# Side-chain replacements in a minibinder against a dienelactone hydrolase domain-containing protein

The target is a dienelactone hydrolase domain-containing protein from Pleosporomycetidae.

Target sequence: MTDAVLNPACCAKPAVVTGEYTPKGTYEDIGGFKTYISGPSTSTAALILIHDIFGPVSQIIQGADRLAASTGQLILTPDFFNGKRLAKDLFPMDTDEKQATVGKFFAEVAGFEEGTKSLLAVRNAGSEKFSSVTAWGAFGLCWGGKVTALASAEGSLFKAAGTAHPGRLAIDEAHGITIPYICLFSKDEDTDLGREYGKVLMSNPKAKGSVFETYGTMHHGWMGAKADLENEENAKEYVRGYEQASEFFKALLV

Starting binder sequence: SKEDFDRFFRLLRRVFWKALESDDYGFMFLLLKILVAIANGKPVSDETLEELLDNIDEDDDFDEDDLEAYRKFFKENPEDGKEKVENFF

Predicted structure:
Amino acid sequence: MTDAVLNPACCAKPAVVTGEYTPKGTYEDIGGFKTYISGPSTSTAALILIHDIFGPVSQIIQGADRLAASTGQLILTPDFFNGKRLAKDLFPMDTDEKQATVGKFFAEVAGFEEGTKSLLAVRNAGSEKFSSVTAWGAFGLCWGGKVTALASAEGSLFKAAGTAHPGRLAIDEAHGITIPYICLFSKDEDTDLGREYGKVLMSNPKAKGSVFETYGTMHHGWMGAKADLENEENAKEYVRGYEQASEFFKALLV
Amino acid sequence: SKEDFDRFFRLLRRVFWKALESDDYGFMFLLLKILVAIANGKPVSDETLEELLDNIDEDDDFDEDDLEAYRKFFKENPEDGKEKVENFF
């Protein structure tokens, strides 16, 4: 009790659930995709959370609920793969058969151009369904990071966007991003390219308010499907990552 | 060194997603084959590593010296590769 009172920034935020997670929101079809919805439908701001290559698994659904609780905003988490999944036991791909299965999934299901079209379909359908929303953001994990970056160029329908542990990072994209952008890297992303990416964003007046941070003790995927919420440090940094993203979007989706 | 090993995986990750972005499925499957060998604690053949170097750009900042540093660490630490492949995506 006393420690909770002495640390008020944490009082409104849910504890990390390390076991089976019960989602707080609901599911609806939006823009042709089964979409997890959390937060108030009367919000003036909405954020689309774009999953990694593993789809919207429990760690990502819990992340969506954390974003909703911390921001007070509407959070949409579409299943861009329409229920298609890479089985967990395919990794670390220690057979040729597992490799072929993974390769086929990337070639047929996880395209960036199709993912970007799907993101915009959800954004547009979401605007029609949630007419109170006047500011939209996008936050992408790994695979979803590239989808988000492609949607953040000139003419973007998003007011602010960002990524955690992005799968693909291209310096040319940083030059094209014209909205505030948050980048949260692990130790496993390209740190030299990431620093250059951050410099470009922070020097661009159109991207004012952009944030770059490296979580140097975290592995690729620490905020997504590969988040190990049984590990105390990962759980702490998972929470910190979603809090940092929440602060960014709360400030900028106004 | 461990840093050289980490740099190799950062290269592999970068060029894998570049290949996917470009619909270069031939190069993507080469990269997946490299990951299979590493996950099994096996050295990647010189021919496969030469093909890797032939397919990366000068801007990728990875040369023969970097490759040799990776080989040296992997030979002494083959089990470290399995974790890297586990968390590759």

Nothing here comes from an assay: every structure and every effect on binding is a model's prediction.

## 1. L32→A

The replacement L32→A, in binder helix 2, comes out behind the starting design in the prediction. Leucine rests against the target's M93 and Q99, whereas alanine reaches only M93. In helix 1, binder W17 also loses contact with target F106 and its hydrogen bond to target G167. Leucine's bulk probably helps seat the binder as a whole, and the starting design remains the running best.

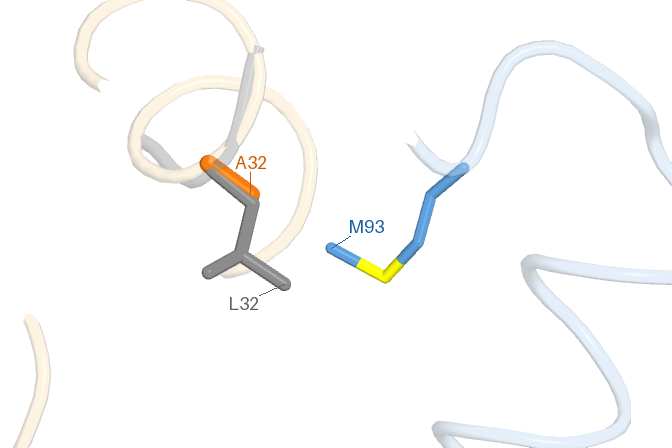
L32→A near target M93, with the old binder laid onto the new pose, the old side chain in gray, the new one in orange and the target residue in blue. Here and below, any dashes link polar atoms that lie close in one sampled model; the discussion ignores those that don't recur across predictions.

## 2. R10→N

In helix 1, R10→N is predicted to be harmless but no improvement, so it is not kept. Arginine lies against the target's acidic D188 and E189, while asparagine touches target T191 instead. This position apparently needs neither arginine's length nor its charge.

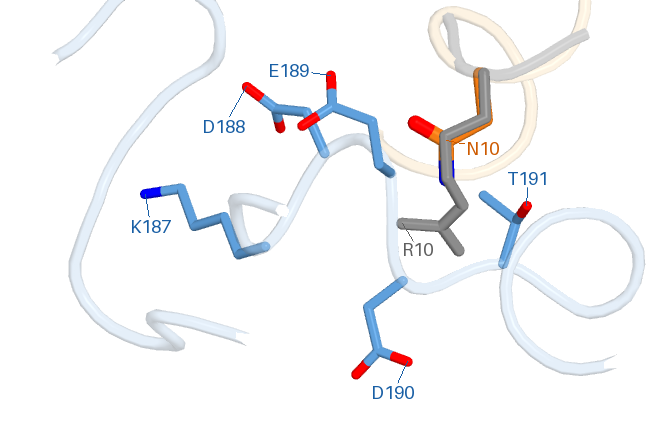
R10→N beside the target stretch from K187 to T191.

## 3. R13→Q

The calculation disfavors R13→Q, about one turn further along helix 1. Arginine hydrogen-bonds to the backbone of target D188 and leans on target H220. Glutamine only grazes the target's G167 and H220, and the salt bridge from binder R14 to target D190 disappears. Either lost reach or lost charge beside this acidic loop could be responsible, and R13 stays.

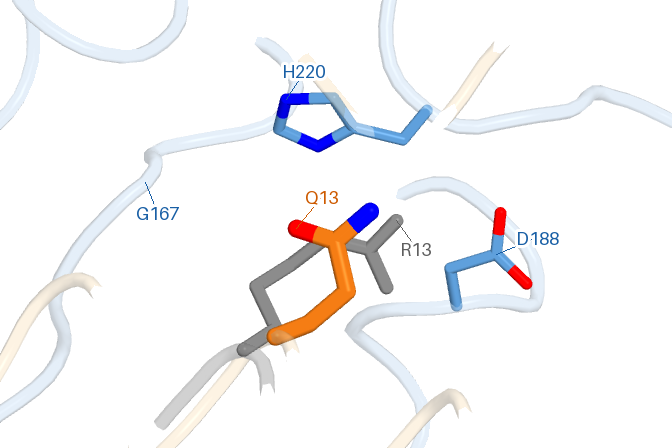
R13→Q with target G167, D188 and H220.

## 4. R13→K

The mutant R13→K comes out level with the running best and is set aside. Lysine merely brushes target D188 and, like glutamine, gives up the backbone hydrogen bond and the neighboring bridge from binder R14 to target D190. Since lysine is tolerated and glutamine is not, positive charge seems to matter more here than those particular bonds.

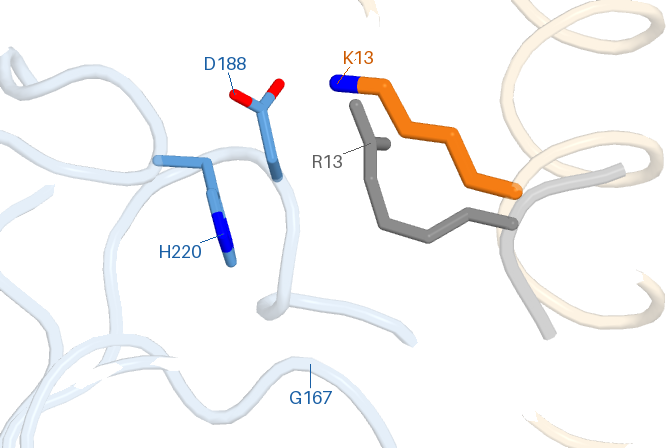
R13→K with target G167, D188 and H220.

## 5. L11→K

L11→K, also in helix 1, comes out ahead in the prediction and becomes the running best. Neither side chain makes a lasting contact with the target. Elsewhere, binder E21 settles against target R168, binder E86 meets target P92, and binder F89 trades target F54 for I53, while binder K84 loses its salt bridge to target D188.

These shifts do not clearly explain the gain. Lysine may suit a solvent-facing position better than leucine, or add useful charge to a helix that faces an acidic loop.

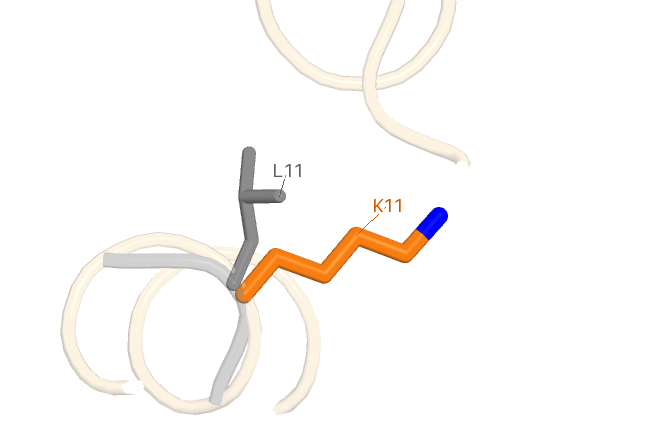
L11→K, with no target residue near enough to be drawn.

## 6. N40→S

With K11 in place, N40→S in helix 2 is predicted to be harmful. Asparagine lies against target D94 and hydrogen-bonds to its backbone, but serine holds no steady contact. Although serine can also donate a hydrogen bond, it is probably too short to span this gap. N40 is retained.

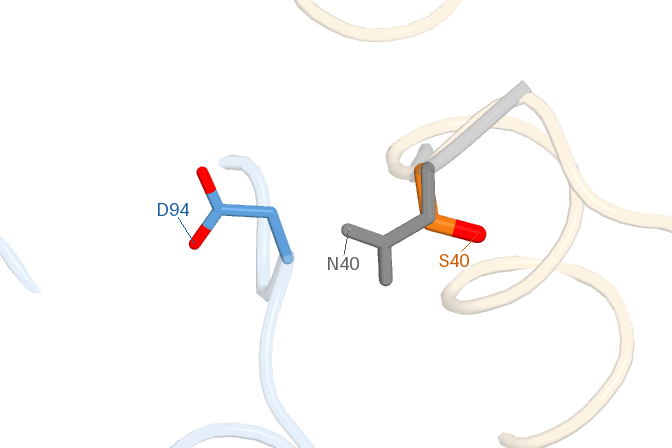
N40→S beside target D94.

## 7. F16→Y

The helix 1 mutant F16→Y falls behind the running best in the prediction and is dropped. Either ring sits against target F106, so the direct contact does not explain the result. Further away, binder E86 leaves target P92 and binder F89 moves from target I53 to M93. One possibility is that the added hydroxyl is awkward to accommodate in nonpolar surroundings.

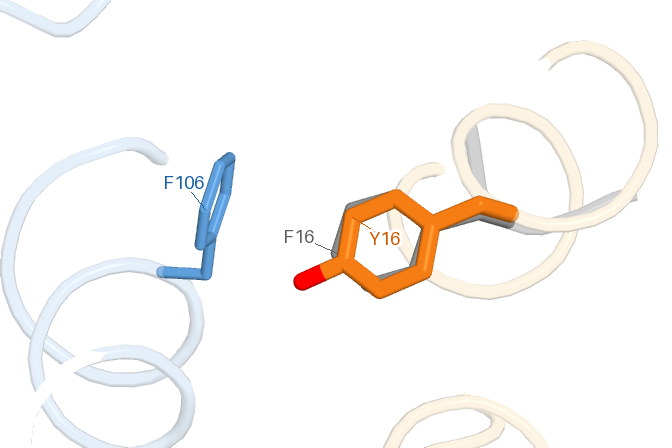
F16→Y beside target F106.

## 8. V36→N

V36→N, in helix 2, is favored by the calculation. In the running best, valine touches only target Q99. Asparagine keeps that contact and adds hydrogen bonds to the backbone of target M93 and T95. Loops often leave backbone groups free for an amide to pair with, which valine cannot do. This plausibly outweighs the contacts lost between binder M28 and target G103 and between binder L32 and target Q99. The running best now carries K11 and N36.

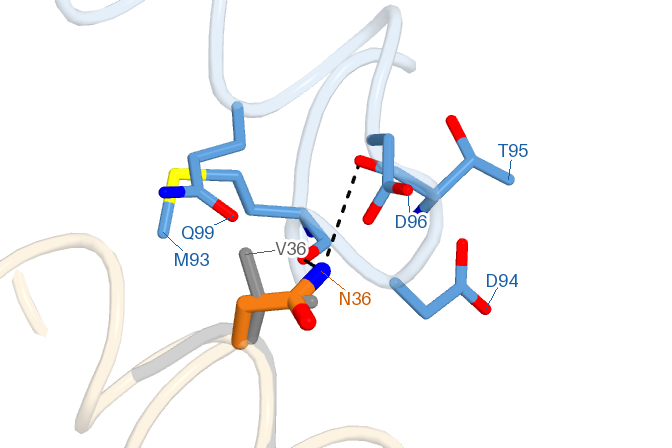
V36→N with target M93, D94, T95, D96 and Q99.

## 9. W17→H

In helix 1, W17→H comes out far behind in the prediction. Tryptophan nestles among the target's F106, F112, C142, W143, G167 and R168, and hydrogen-bonds to the G167 backbone. Histidine touches only G167 and R168 of that group and lacks the bond. Its smaller, more polar ring probably leaves an aromatic pocket unfilled, and W17 stays.

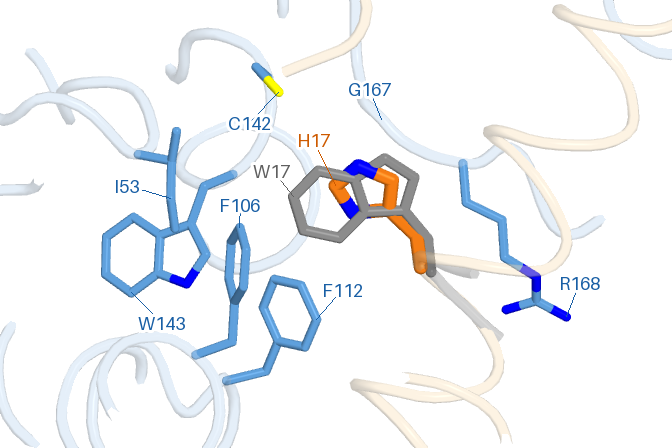
W17→H among target I53, F106, F112, C142, W143, G167 and R168.

## 10. K82→R

The prediction is essentially unchanged by K82→R in helix 5. Arginine preserves lysine's contact with target P92 and adds a salt bridge to target D94. However, binder R13, R14 and E86 lose polar links to target D188, D190 and K226, respectively. The gain and losses may cancel, and the running best keeps K82.

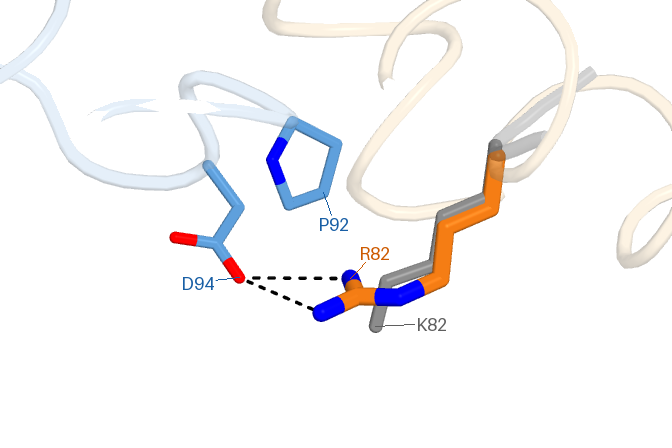
K82→R near target P92 and D94.

## 11. E86→A

E86→A, in the same helix, is predicted to be harmless, though it brings no gain and is not adopted. Alanine still touches target P92, but the salt bridge and backbone hydrogen bond to target K226 are gone. These links appear dispensable, perhaps because water competes well for such polar groups.

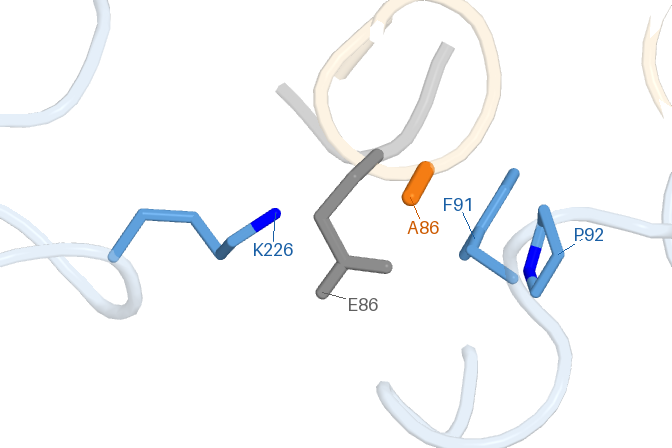
E86→A with target F91, P92 and K226.

## 12. N36→K

The calculation has no clear preference between N36→K and the running best, so helix 2 keeps N36. Lysine gives up asparagine's backbone hydrogen bonds, but stretches along the target's M93, D94, T95 and Q99 and forms a salt bridge with its D96. Taken with the valine result, this suggests that the site rewards a polar side chain able to engage the loop, by either route.

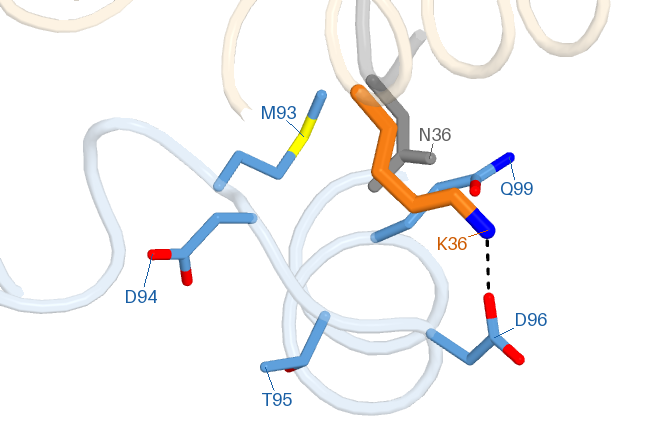
N36→K with target M93, D94, T95, D96 and Q99.

## 13. D54→E

In helix 3, D54→E is predicted to be neutral and is not carried forward. Neither residue has a persistent partner on the target. Lengthening the side chain while keeping its charge presumably changes little for the interface.

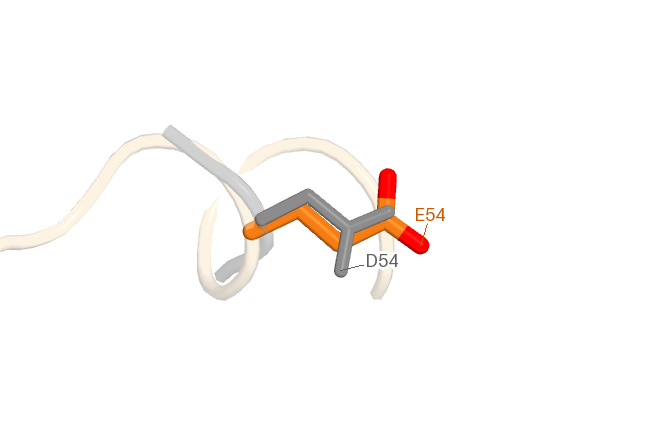
D54→E, with no target residue close enough to appear.

## 14. L35→Q

The calculation strongly disfavors L35→Q in helix 2. Leucine presses against target M93, which glutamine scarcely reaches. Binder R13 and R14 also lose their bonds to target D188 and D190, and binder K82 leaves target P92. Because glutamine is similar to leucine in size, the likely problem is a polar amide where the methionine is better matched by hydrocarbon. L35 remains.

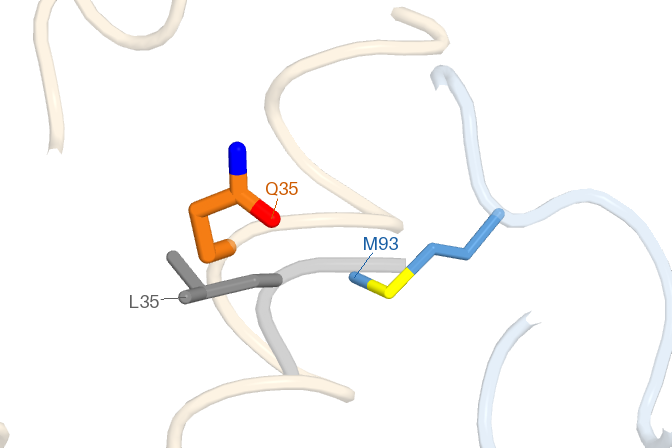
L35→Q beside target M93.

## 15. L32→D

L32→D, one turn earlier in helix 2, is predicted to be very harmful and is discarded. In the running best, leucine lies against the target's M93 and V102. The model cannot place the mutant on the target with confidence, so aspartate's contacts are unknown. Burying a charge beside nonpolar residues is generally costly, and together with the alanine result this points to a need for hydrophobic bulk.

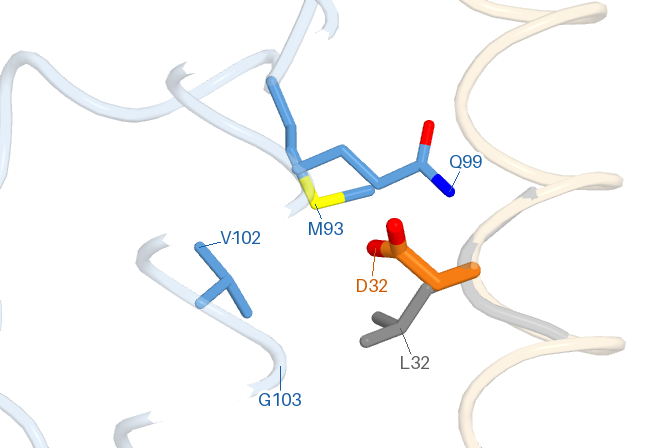
L32→D, with the mutant laid onto the earlier design's pose, near target M93, Q99, V102 and G103.

## 16. E21→D

The helix 1 mutant E21→D comes out about even in the prediction, leaving the running best unchanged. Aspartate still touches target F112 and keeps the salt bridges to target K146 and R168, although it lies near the like charge of target E173. Binder R13, R14 and F89 lose polar links without evident cost. The shorter acid seems sufficient to serve this basic patch.

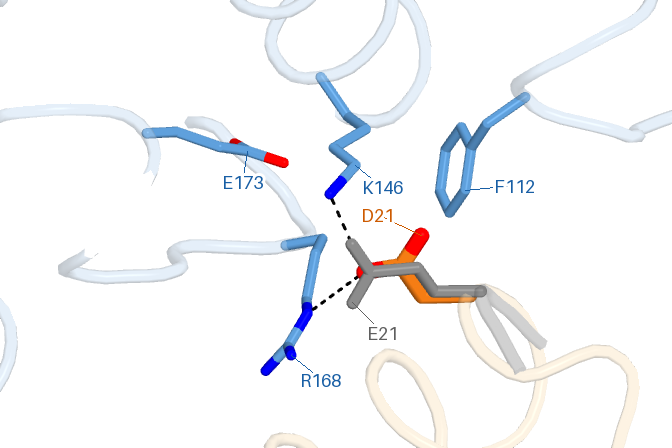
E21→D with target F112, K146, R168 and E173.

## The resulting design

The best design overall carries L11→K and V36→N. It comes out far ahead of the starting design in the prediction, and its interface is modelled with confidence.

Final binder sequence: SKEDFDRFFRKLRRVFWKALESDDYGFMFLLLKILNAIANGKPVSDETLEELLDNIDEDDDFDEDDLEAYRKFFKENPEDGKEKVENFF

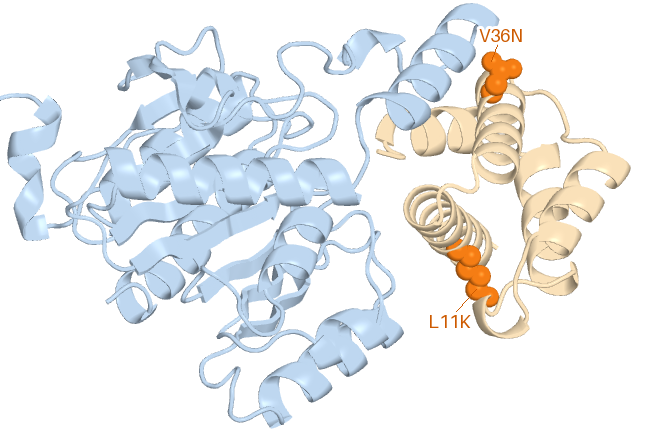
The whole final complex, with the target in pale blue, the binder in pale orange and the side chains changed by L11→K and V36→N as orange spheres.

## What this target wants from a binder

The predictions favor a hydrophobic center, with binder W17 in the pocket lined by target F106, F112 and W143, and binder L32 and L35 against target M93. The largest predicted losses come from histidine at 17, aspartate at 32 and glutamine at 35. Alanine at 32 is also disfavored, as is tyrosine in place of binder F16.

Around that center, the predictions favor polar side chains long enough to reach the target's loops. Asparagine or lysine at binder position 36, and asparagine rather than serine at 40, suit the target loop from M93 to D96. Binder position 13 does better with a positive charge near target D188 than with glutamine, and position 11 does better with lysine than leucine despite making no steady contact.

Either acid at binder position 21 pairs with target K146 and R168, and binder positions 10, 54, 82 and 86 tolerate the replacements tried. A salt bridge added at 82 or removed at 86 makes little computed difference, so the predictions favor preserving the hydrophobic center first and then matching polar groups to the loop beside it.